# Nanobody design against Enterococcus FliJ

How can a nanobody grip a helical surface where exposed hydrophobic side chains lie among acidic ones? Burying the former is useful, but covering a carboxylate strips away water that a polar partner should replace. The Enterococcus flagellar protein FliJ poses this problem. All structures and binding effects here are calculated predictions that await experimental testing.

Target sequence: MDKELFGLRMKVEETEEELNELKKSVGEIPFAYEACQKAINQQKEIWERVLHFSKGTDSERQVYQKLEALEDKQRKFTRAFSMADEEIEKELADRKARYERAEQLFEKGRREVLDENNV

Starting nanobody: EVQLVESGGGLVQPGGSLRLSCAASGGTGRIRRMGWFRQAPGKEREFVAAIRPSADIAAYADSVKGRFTISADNSKNTAYLQMNSLKPEDTAVYYCAKLDYGEDPDWGQGTLVTVSS

Predicted structure:
Amino acid sequence: MDKELFGLRMKVEETEEELNELKKSVGEIPFAYEACQKAINQQKEIWERVLHFSKGTDSERQVYQKLEALEDKQRKFTRAFSMADEEIEKELADRKARYERAEQLFEKGRREVLDENNV
Amino acid sequence: EVQLVESGGGLVQPGGSLRLSCAASGGTGRIRRMGWFRQAPGKEREFVAAIRPSADIAAYADSVKGRFTISADNSKNTAYLQMNSLKPEDTAVYYCAKLDYGEDPDWGQGTLVTVSS
């Protein structure tokens, strides 16, 4: 096998593996997001019940502060996922482009070897 | 604002198949995540499947893995749910959703799937 053509083949395999690794990791994100949402919503439900029984008492303000903190936590994590999703789309496009370029270079090199061997 | 229209629901016998469609229209920009949820009478809405159309990355609830397949046609802004080997417990109203992160989900009106002898 031509050393140059073998090198191009290896690059195709490398870039394909990198793309597939990202795809696998991205496929797990929805489960993590839903788990985080569930956990925060469960805490909010508990504290909303506490609020119902704390109205008109000295504790009412502290319960509101807890609910406000949970809302802030929820906003922060949803923004983090949204920002990460923007970066994920960029990285997916970049890894796909690198893979497609490697395939194009390999195919060009393979075609050139075939043309050189034509009698 | 995006509008989602589900279709393809109906009555089918156990072991049968249905294909649901969800057409998205309106709104700006490409939809990054679409999915399907279902709600049986008296139960909470549950996740069924989701797809990232840009890379054809799908996720499934355990209860439907191997039986259901989600796909997308970006040129038509449409997601599909192929449901095979249907069981009576799959009976529910199926909702399509836009699931982009950092936004509240946009829901369709729902399409009824009934699996019964």

Numbering runs sequentially along each chain and follows no antibody scheme. Replacements always refer to the nanobody, and target residues are marked as FliJ's. Each step modifies the template, meaning the best design so far.

Step 1. A59T+Y101S changes Ala59 in CDR2, which rests on FliJ Phe31, and Tyr101 in CDR3, which lies against FliJ Ile29, Tyr33, Phe81, Ser82 and Asp85. The calculation strongly disfavors the pair and finds no reliable pose. Serine is probably too small and polar to cover that patch, though the branched threonine may also contribute.

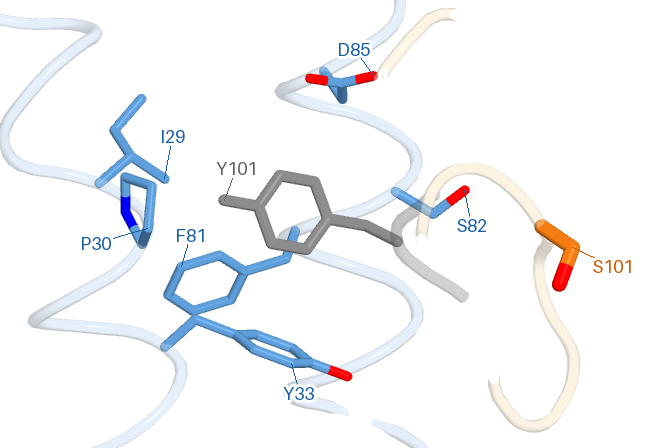
Y101S, overlaid on the template's pose near FliJ Ile29, Tyr33 and Phe81, with the old side chain gray, the new one orange and target residues blue. In every panel, a dashed line is a polar contact in that particular model; the text goes by what most predictions agree on, which may be fewer bonds.

Step 2. R32K+R52W+I57V alters Arg32 in CDR1, salt-bridged to FliJ Asp85, and Arg52 in CDR2, bridged to FliJ Asp85 and Glu89. It also shortens Ile57, which touches FliJ Lys23, Val26 and Leu92. Computed binding goes down sharply, with no dependable complex. Disturbing charge pairing and nonpolar contact together may be too much.

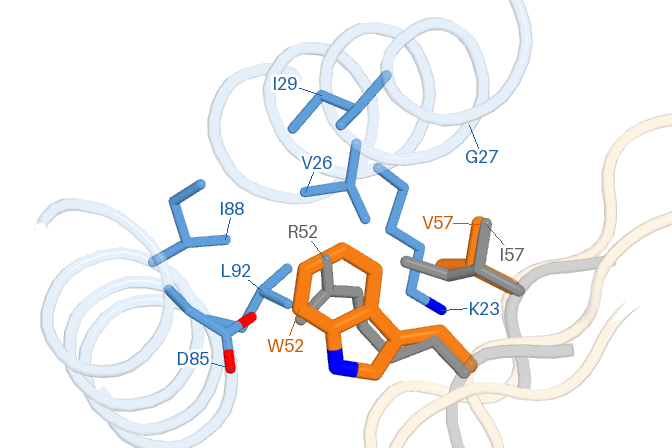
R52W and I57V beside FliJ Val26, Asp85 and Leu92.

Step 3. I57L+Y101D replaces the isoleucine on FliJ Val26 and Leu92 and the tyrosine on FliJ Ile29 and Phe81. The predicted effect is strongly negative, and the pose is uncertain. Aspartate would put a negative charge on a largely nonpolar patch beside FliJ Asp85, a likelier problem than the reshaping at 57.

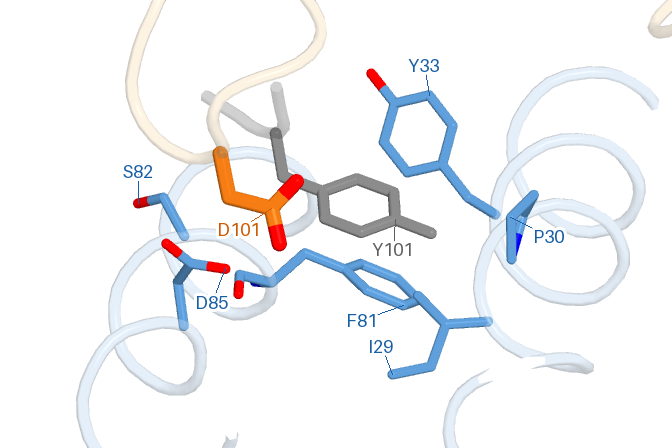
Y101D near FliJ Tyr33, Phe81 and Asp85.

Step 4. Y101W+G102P enlarges the ring that meets FliJ Tyr33 and Phe81 and replaces a glycine that grazes FliJ Thr78 and Ser82. The variant is heavily disfavored by the calculation and has no convincing placement. The indole may be too bulky, or proline may forbid a backbone shape that CDR3 needs.

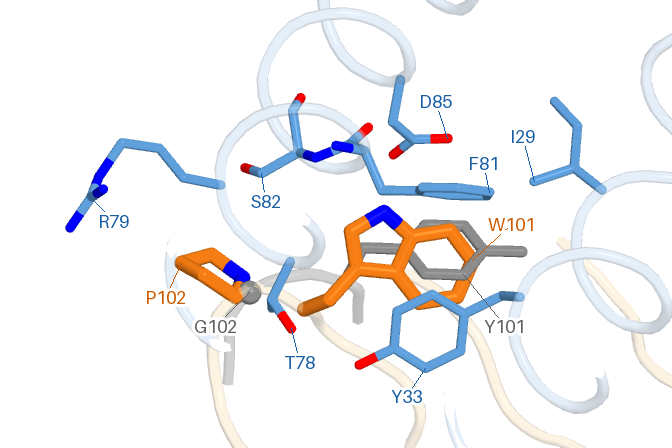
Y101W and G102P near FliJ Tyr33, Thr78, Phe81 and Ser82.

Step 5. S54Y+I57A acts on CDR2, where Ser54 hydrogen-bonds to FliJ Glu89 and Ile57 covers FliJ Val26 and Leu92. Computed binding falls steeply, and no clear pose emerges. Tyrosine probably cannot put its hydroxyl where serine does, while alanine offers much less nonpolar surface.

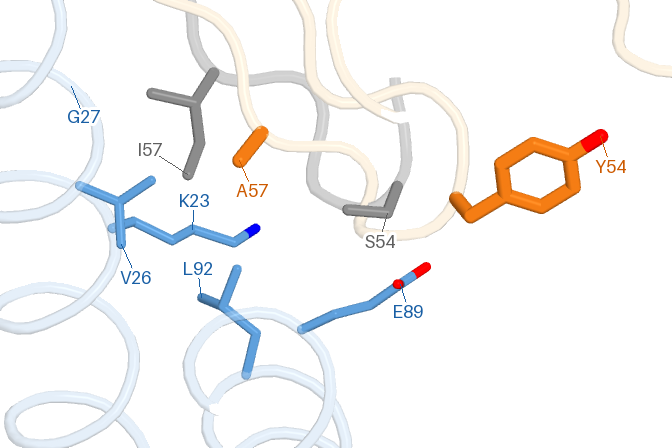
I57A and S54Y beside FliJ Val26, Glu89 and Leu92.

Step 6. R33I+Y101F replaces Arg33 in CDR1, which only brushes FliJ Pro30, and removes the hydroxyl from the ring lying on FliJ Tyr33 and Phe81. Computed binding is about unchanged, and the template stays. The nanobody docks differently, however, with Ile33 on FliJ Ile46 and Phe101 just reaching FliJ Arg49. The tie therefore says little about how either residue suits the original site.

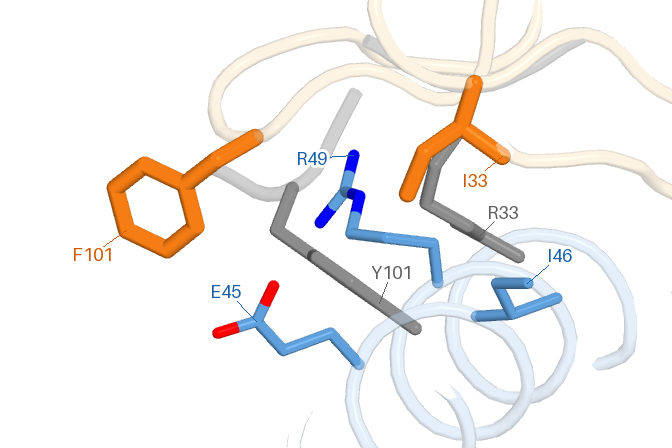
Y101F and R33I near FliJ Glu45, Ile46 and Arg49, with the template overlaid on the variant's pose.

Step 7. R52Y+A58P exchanges the arginine that pairs with FliJ Asp85 and Glu89, along with a CDR2 alanine that has no lasting target contact. The predicted effect is large and negative, leaving no trustworthy pose. In this template, the acids may depend on Arg52 as a partner, although the proline's share is unknown.

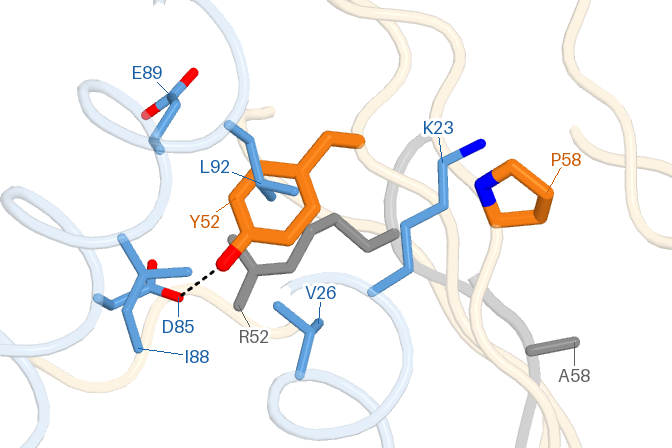
R52Y and A58P near FliJ Val26, Asp85 and Glu89.

Step 8. R52N+S54Y changes the arginine and serine of CDR2 that both engage FliJ Glu89. The calculation disfavors this by a wide margin and cannot place the nanobody with confidence. Asparagine is short and neutral, and tyrosine much longer than serine, so the acid plausibly loses both partners.

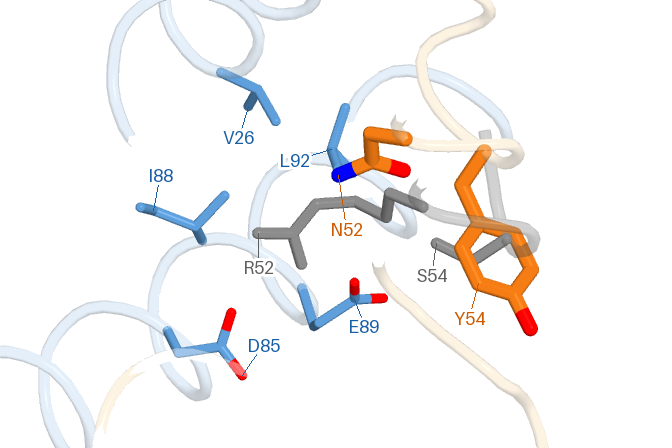
R52N and S54Y beside FliJ Asp85, Ile88 and Glu89.

Step 9. R32K+S54T replaces Arg32, which pairs with FliJ Asp85 and leans on FliJ Glu86, and Ser54, the donor to FliJ Glu89. Computed binding goes far down. Thr54 keeps the hydrogen bond, but Lys32 forms its salt bridge with FliJ Glu86 instead. This suggests that charge alone does not substitute for arginine's reach and shape, though threonine's extra methyl could also matter.

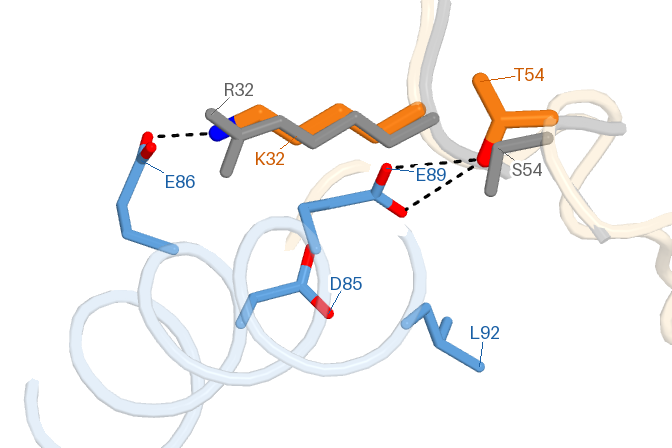
R32K and S54T near FliJ Asp85, Glu86 and Glu89.

Step 10. R30F+R32K+R33K replaces the CDR1 arginines: Arg30 bridged to FliJ Glu89, Arg32 bridged to FliJ Asp85, and Arg33 at the edge of FliJ Pro30. The predicted effect is severely negative, with no settled pose. Weaker pairing with the acids is a reasonable inference, but no single replacement can be blamed.

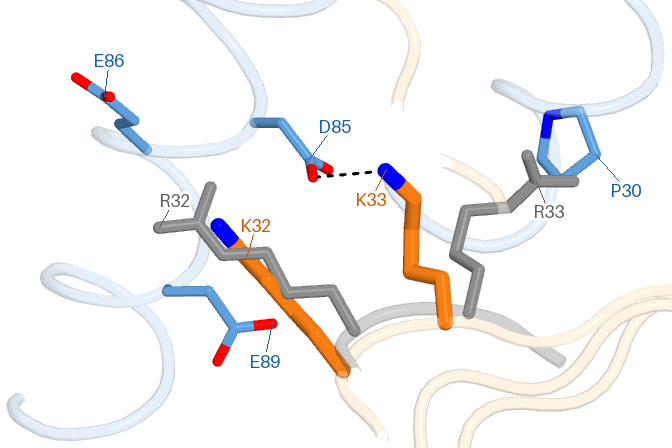
R32K and R33K near FliJ Pro30, Asp85 and Glu86.

Step 11. A58P+Y101L changes an alanine with no steady hold on the target and the tyrosine spanning FliJ Ile29, Tyr33, Phe81, Ser82 and Asp85. The calculation favors the pair, which becomes the template. Leu101 sits against FliJ Pro30, Tyr33 and Asp85. Arg33 now rests on FliJ Pro30, and the Ala55 backbone hydrogen-bonds to FliJ Lys23. A compact hydrophobe may let the loops seat better, and Pro58, still out of contact, may stiffen CDR2.

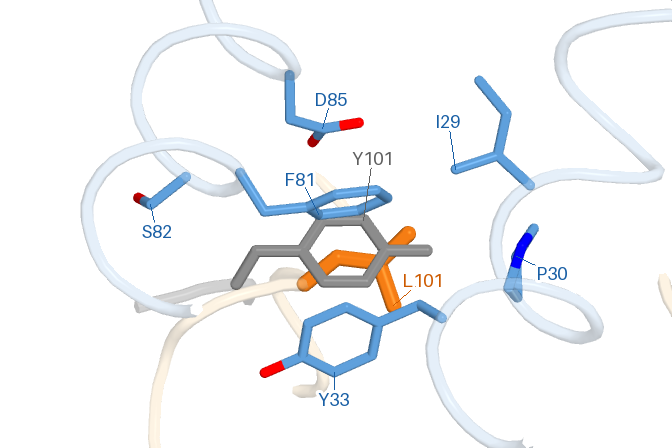
Y101L near FliJ Pro30, Tyr33 and Asp85.

Step 12. R32K+R33W+R52Y replaces the arginines salt-bridged to FliJ Asp85, at 32 and 52, and the one on FliJ Pro30. Computed binding drops a long way, and the complex is poorly defined. With neither arginine left to pair with it, that aspartate may be inadequately compensated.

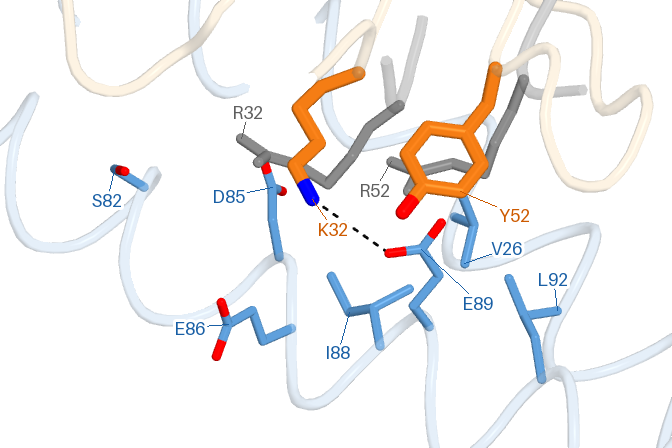
R52Y and R32K near FliJ Asp85, Glu86 and Glu89.

Step 13. R32N+R52K alters Arg32, which lies along FliJ Asp85, Glu86 and Glu89, and Arg52, which touches FliJ Val26 and bridges FliJ Asp85 and Glu89. The result is strongly disfavored by the calculation, without a credible pose. A lone lysine probably cannot reproduce the network that the guanidinium groups make.

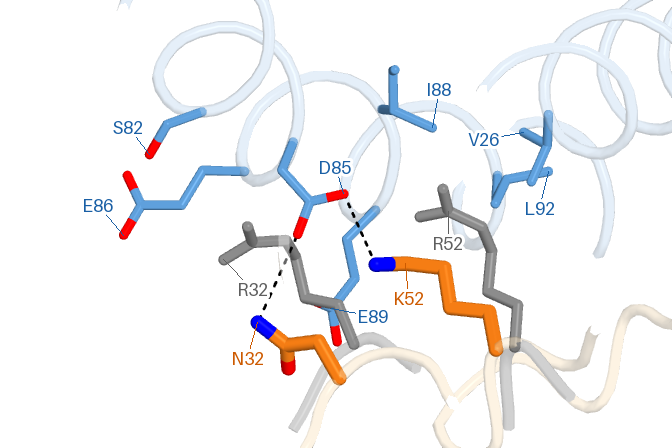
R52K and R32N beside FliJ Asp85, Glu86 and Glu89.

Step 14. R33W+L99I+P105Y changes the arginine on FliJ Pro30, plus Leu99 and Pro105 in CDR3, neither in regular contact with the target. The predicted effect is positive, and all three carry forward. Trp33 covers FliJ Val26 and Pro30 and hydrogen-bonds to FliJ Asp85. Tyr105 lies against FliJ Glu34 and hydrogen-bonds to it, while Ile99 stays out of contact. In the framework, Phe37 reaches FliJ Glu34 and Phe47 reaches FliJ Pro30, though Glu44 comes near the like-charged FliJ Glu45. The Ala55 bond and some arginine packing disappear. The new rings likely help by combining nonpolar surface with a donor for an acid, but their separate shares are unknown.

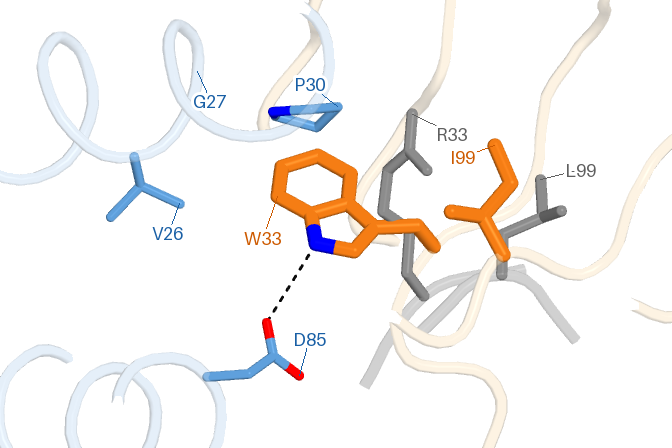
R33W and L99I near FliJ Val26, Pro30 and Asp85.

Step 15. R30S+R32G+R52H replaces Arg30, by now without a stable contact, Arg32, paired with FliJ Asp85 and Glu86, and Arg52, paired with FliJ Asp85 and Glu89. Computed binding goes down greatly, and no firm pose is found. Glycine and a mostly neutral histidine are unlikely to make up for those salt bridges.

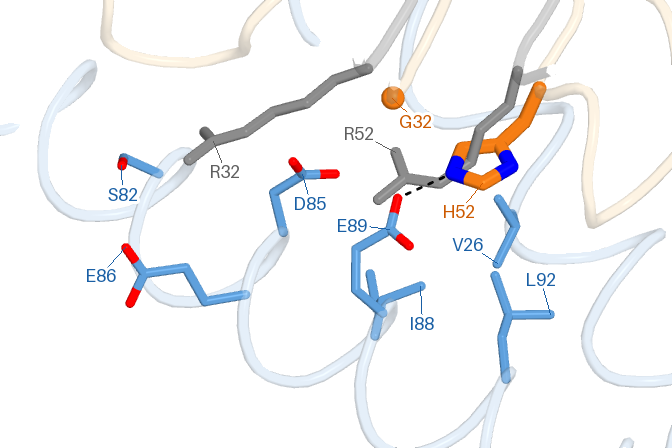
R52H and R32G near FliJ Asp85, Glu86 and Glu89.

Step 16. R52Y+P53L replaces the arginine bridging FliJ Asp85 and Glu89 and the adjacent proline, which has no consistent target contact. This pair is favored by the calculation and becomes the template. Tyr52 lies on FliJ Ile88 and Leu92 and hydrogen-bonds to FliJ Glu89, while Leu53 makes no lasting contact. Trp33 extends to FliJ Ile88, and the Leu101 backbone bonds to FliJ Asp85. Meanwhile, Lys65 loses a salt bridge to FliJ Glu28, and Asp100 sits near the like-charged FliJ Asp85. Unlike in steps 7 and 12, Arg32 and Trp33 are both available to FliJ Asp85, which may free position 52 for nonpolar contact. Removing Pro53 could also help the loop adjust.

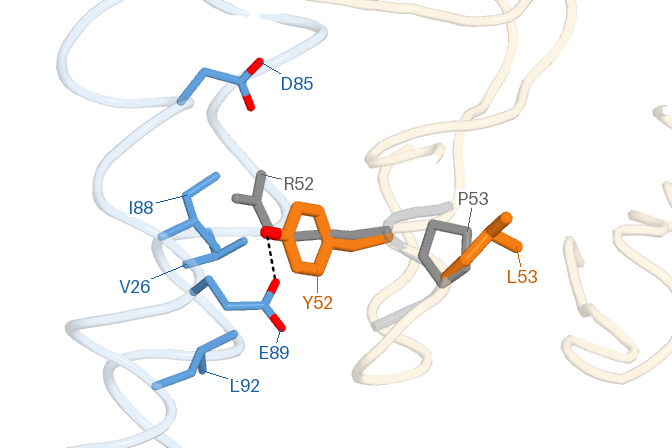
R52Y and P53L near FliJ Ile88, Glu89 and Leu92.

Step 17. R32G+W33L+Y52L replaces Arg32 and Trp33, both bonded to FliJ Asp85, and Tyr52, bonded to FliJ Glu89. The predicted effect is deeply negative, and the docking is unreliable. Leucine stays hydrophobic, but none of the new side chains can donate a hydrogen bond, which probably leaves the acids unsatisfied.

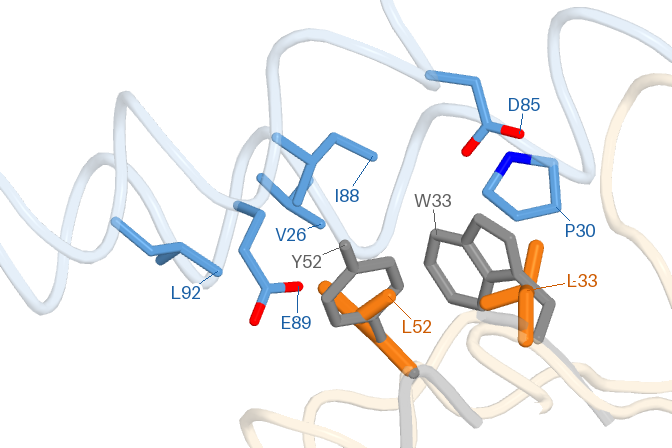
W33L and Y52L, overlaid on the template's pose near FliJ Val26, Asp85, Ile88 and Glu89.

Step 18. R32N+D100L changes the arginine paired with FliJ Asp85 and the CDR3 aspartate lying close to that same acid. Computed binding declines steeply. Asn32 hardly reaches FliJ Asp85, Leu100 has no steady contact, and Glu103 no longer sits near FliJ Glu86. Losing the salt bridge apparently outweighs any relief from like charges.

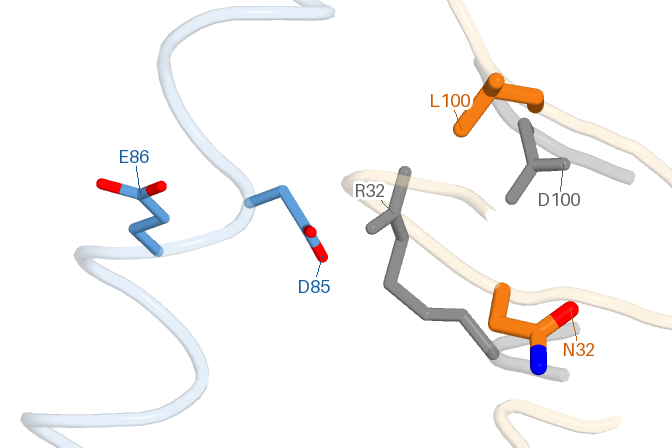
R32N and D100L beside FliJ Asp85 and Glu86.

The best design comes from step 16 and carries R33W+R52Y+P53L+A58P+L99I+Y101L+P105Y. Its predicted binding is far better than the starting nanobody's, and its interface is modelled with confidence.

Final nanobody: EVQLVESGGGLVQPGGSLRLSCAASGGTGRIRWMGWFRQAPGKEREFVAAIYLSADIPAYADSVKGRFTISADNSKNTAYLQMNSLKPEDTAVYYCAKIDLGEDYDWGQGTLVTVSS

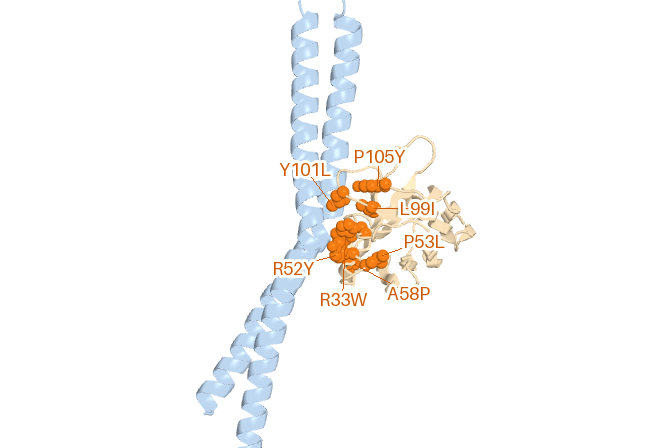
The final complex, with FliJ pale blue, the nanobody pale orange and side chains that differ from the start as orange spheres.

For this target, the predictions favor side chains that cover nonpolar surface while offering hydrogen bonds to the neighboring acids. In the nanobody, that means tryptophan at 33 for FliJ Val26, Pro30, Ile88 and Asp85, and tyrosine at 105 for FliJ Glu34. Tyrosine at 52 serves FliJ Ile88, Leu92 and Glu89, but is favored only alongside Arg32, Trp33 and Leu53. Arg32 supplies the salt bridge to FliJ Asp85, and every variant that replaces it is disfavored, even with lysine.

The calculations also favor a small hydroxyl side chain at 54 for FliJ Glu89, isoleucine at 57 for FliJ Val26 and Leu92, and a medium-sized hydrophobe at 101 against FliJ Tyr33. Framework Phe37 and Phe47 extend the contact over FliJ Pro30, Phe31 and Glu34. The predictions argue against small polar or acidic residues at 101, bulk at 54, and stripping donors from FliJ Asp85 and Glu89, and they give no support to removing like charges at the cost of Arg32. Because every step combines replacements, these preferences for individual positions remain inferences.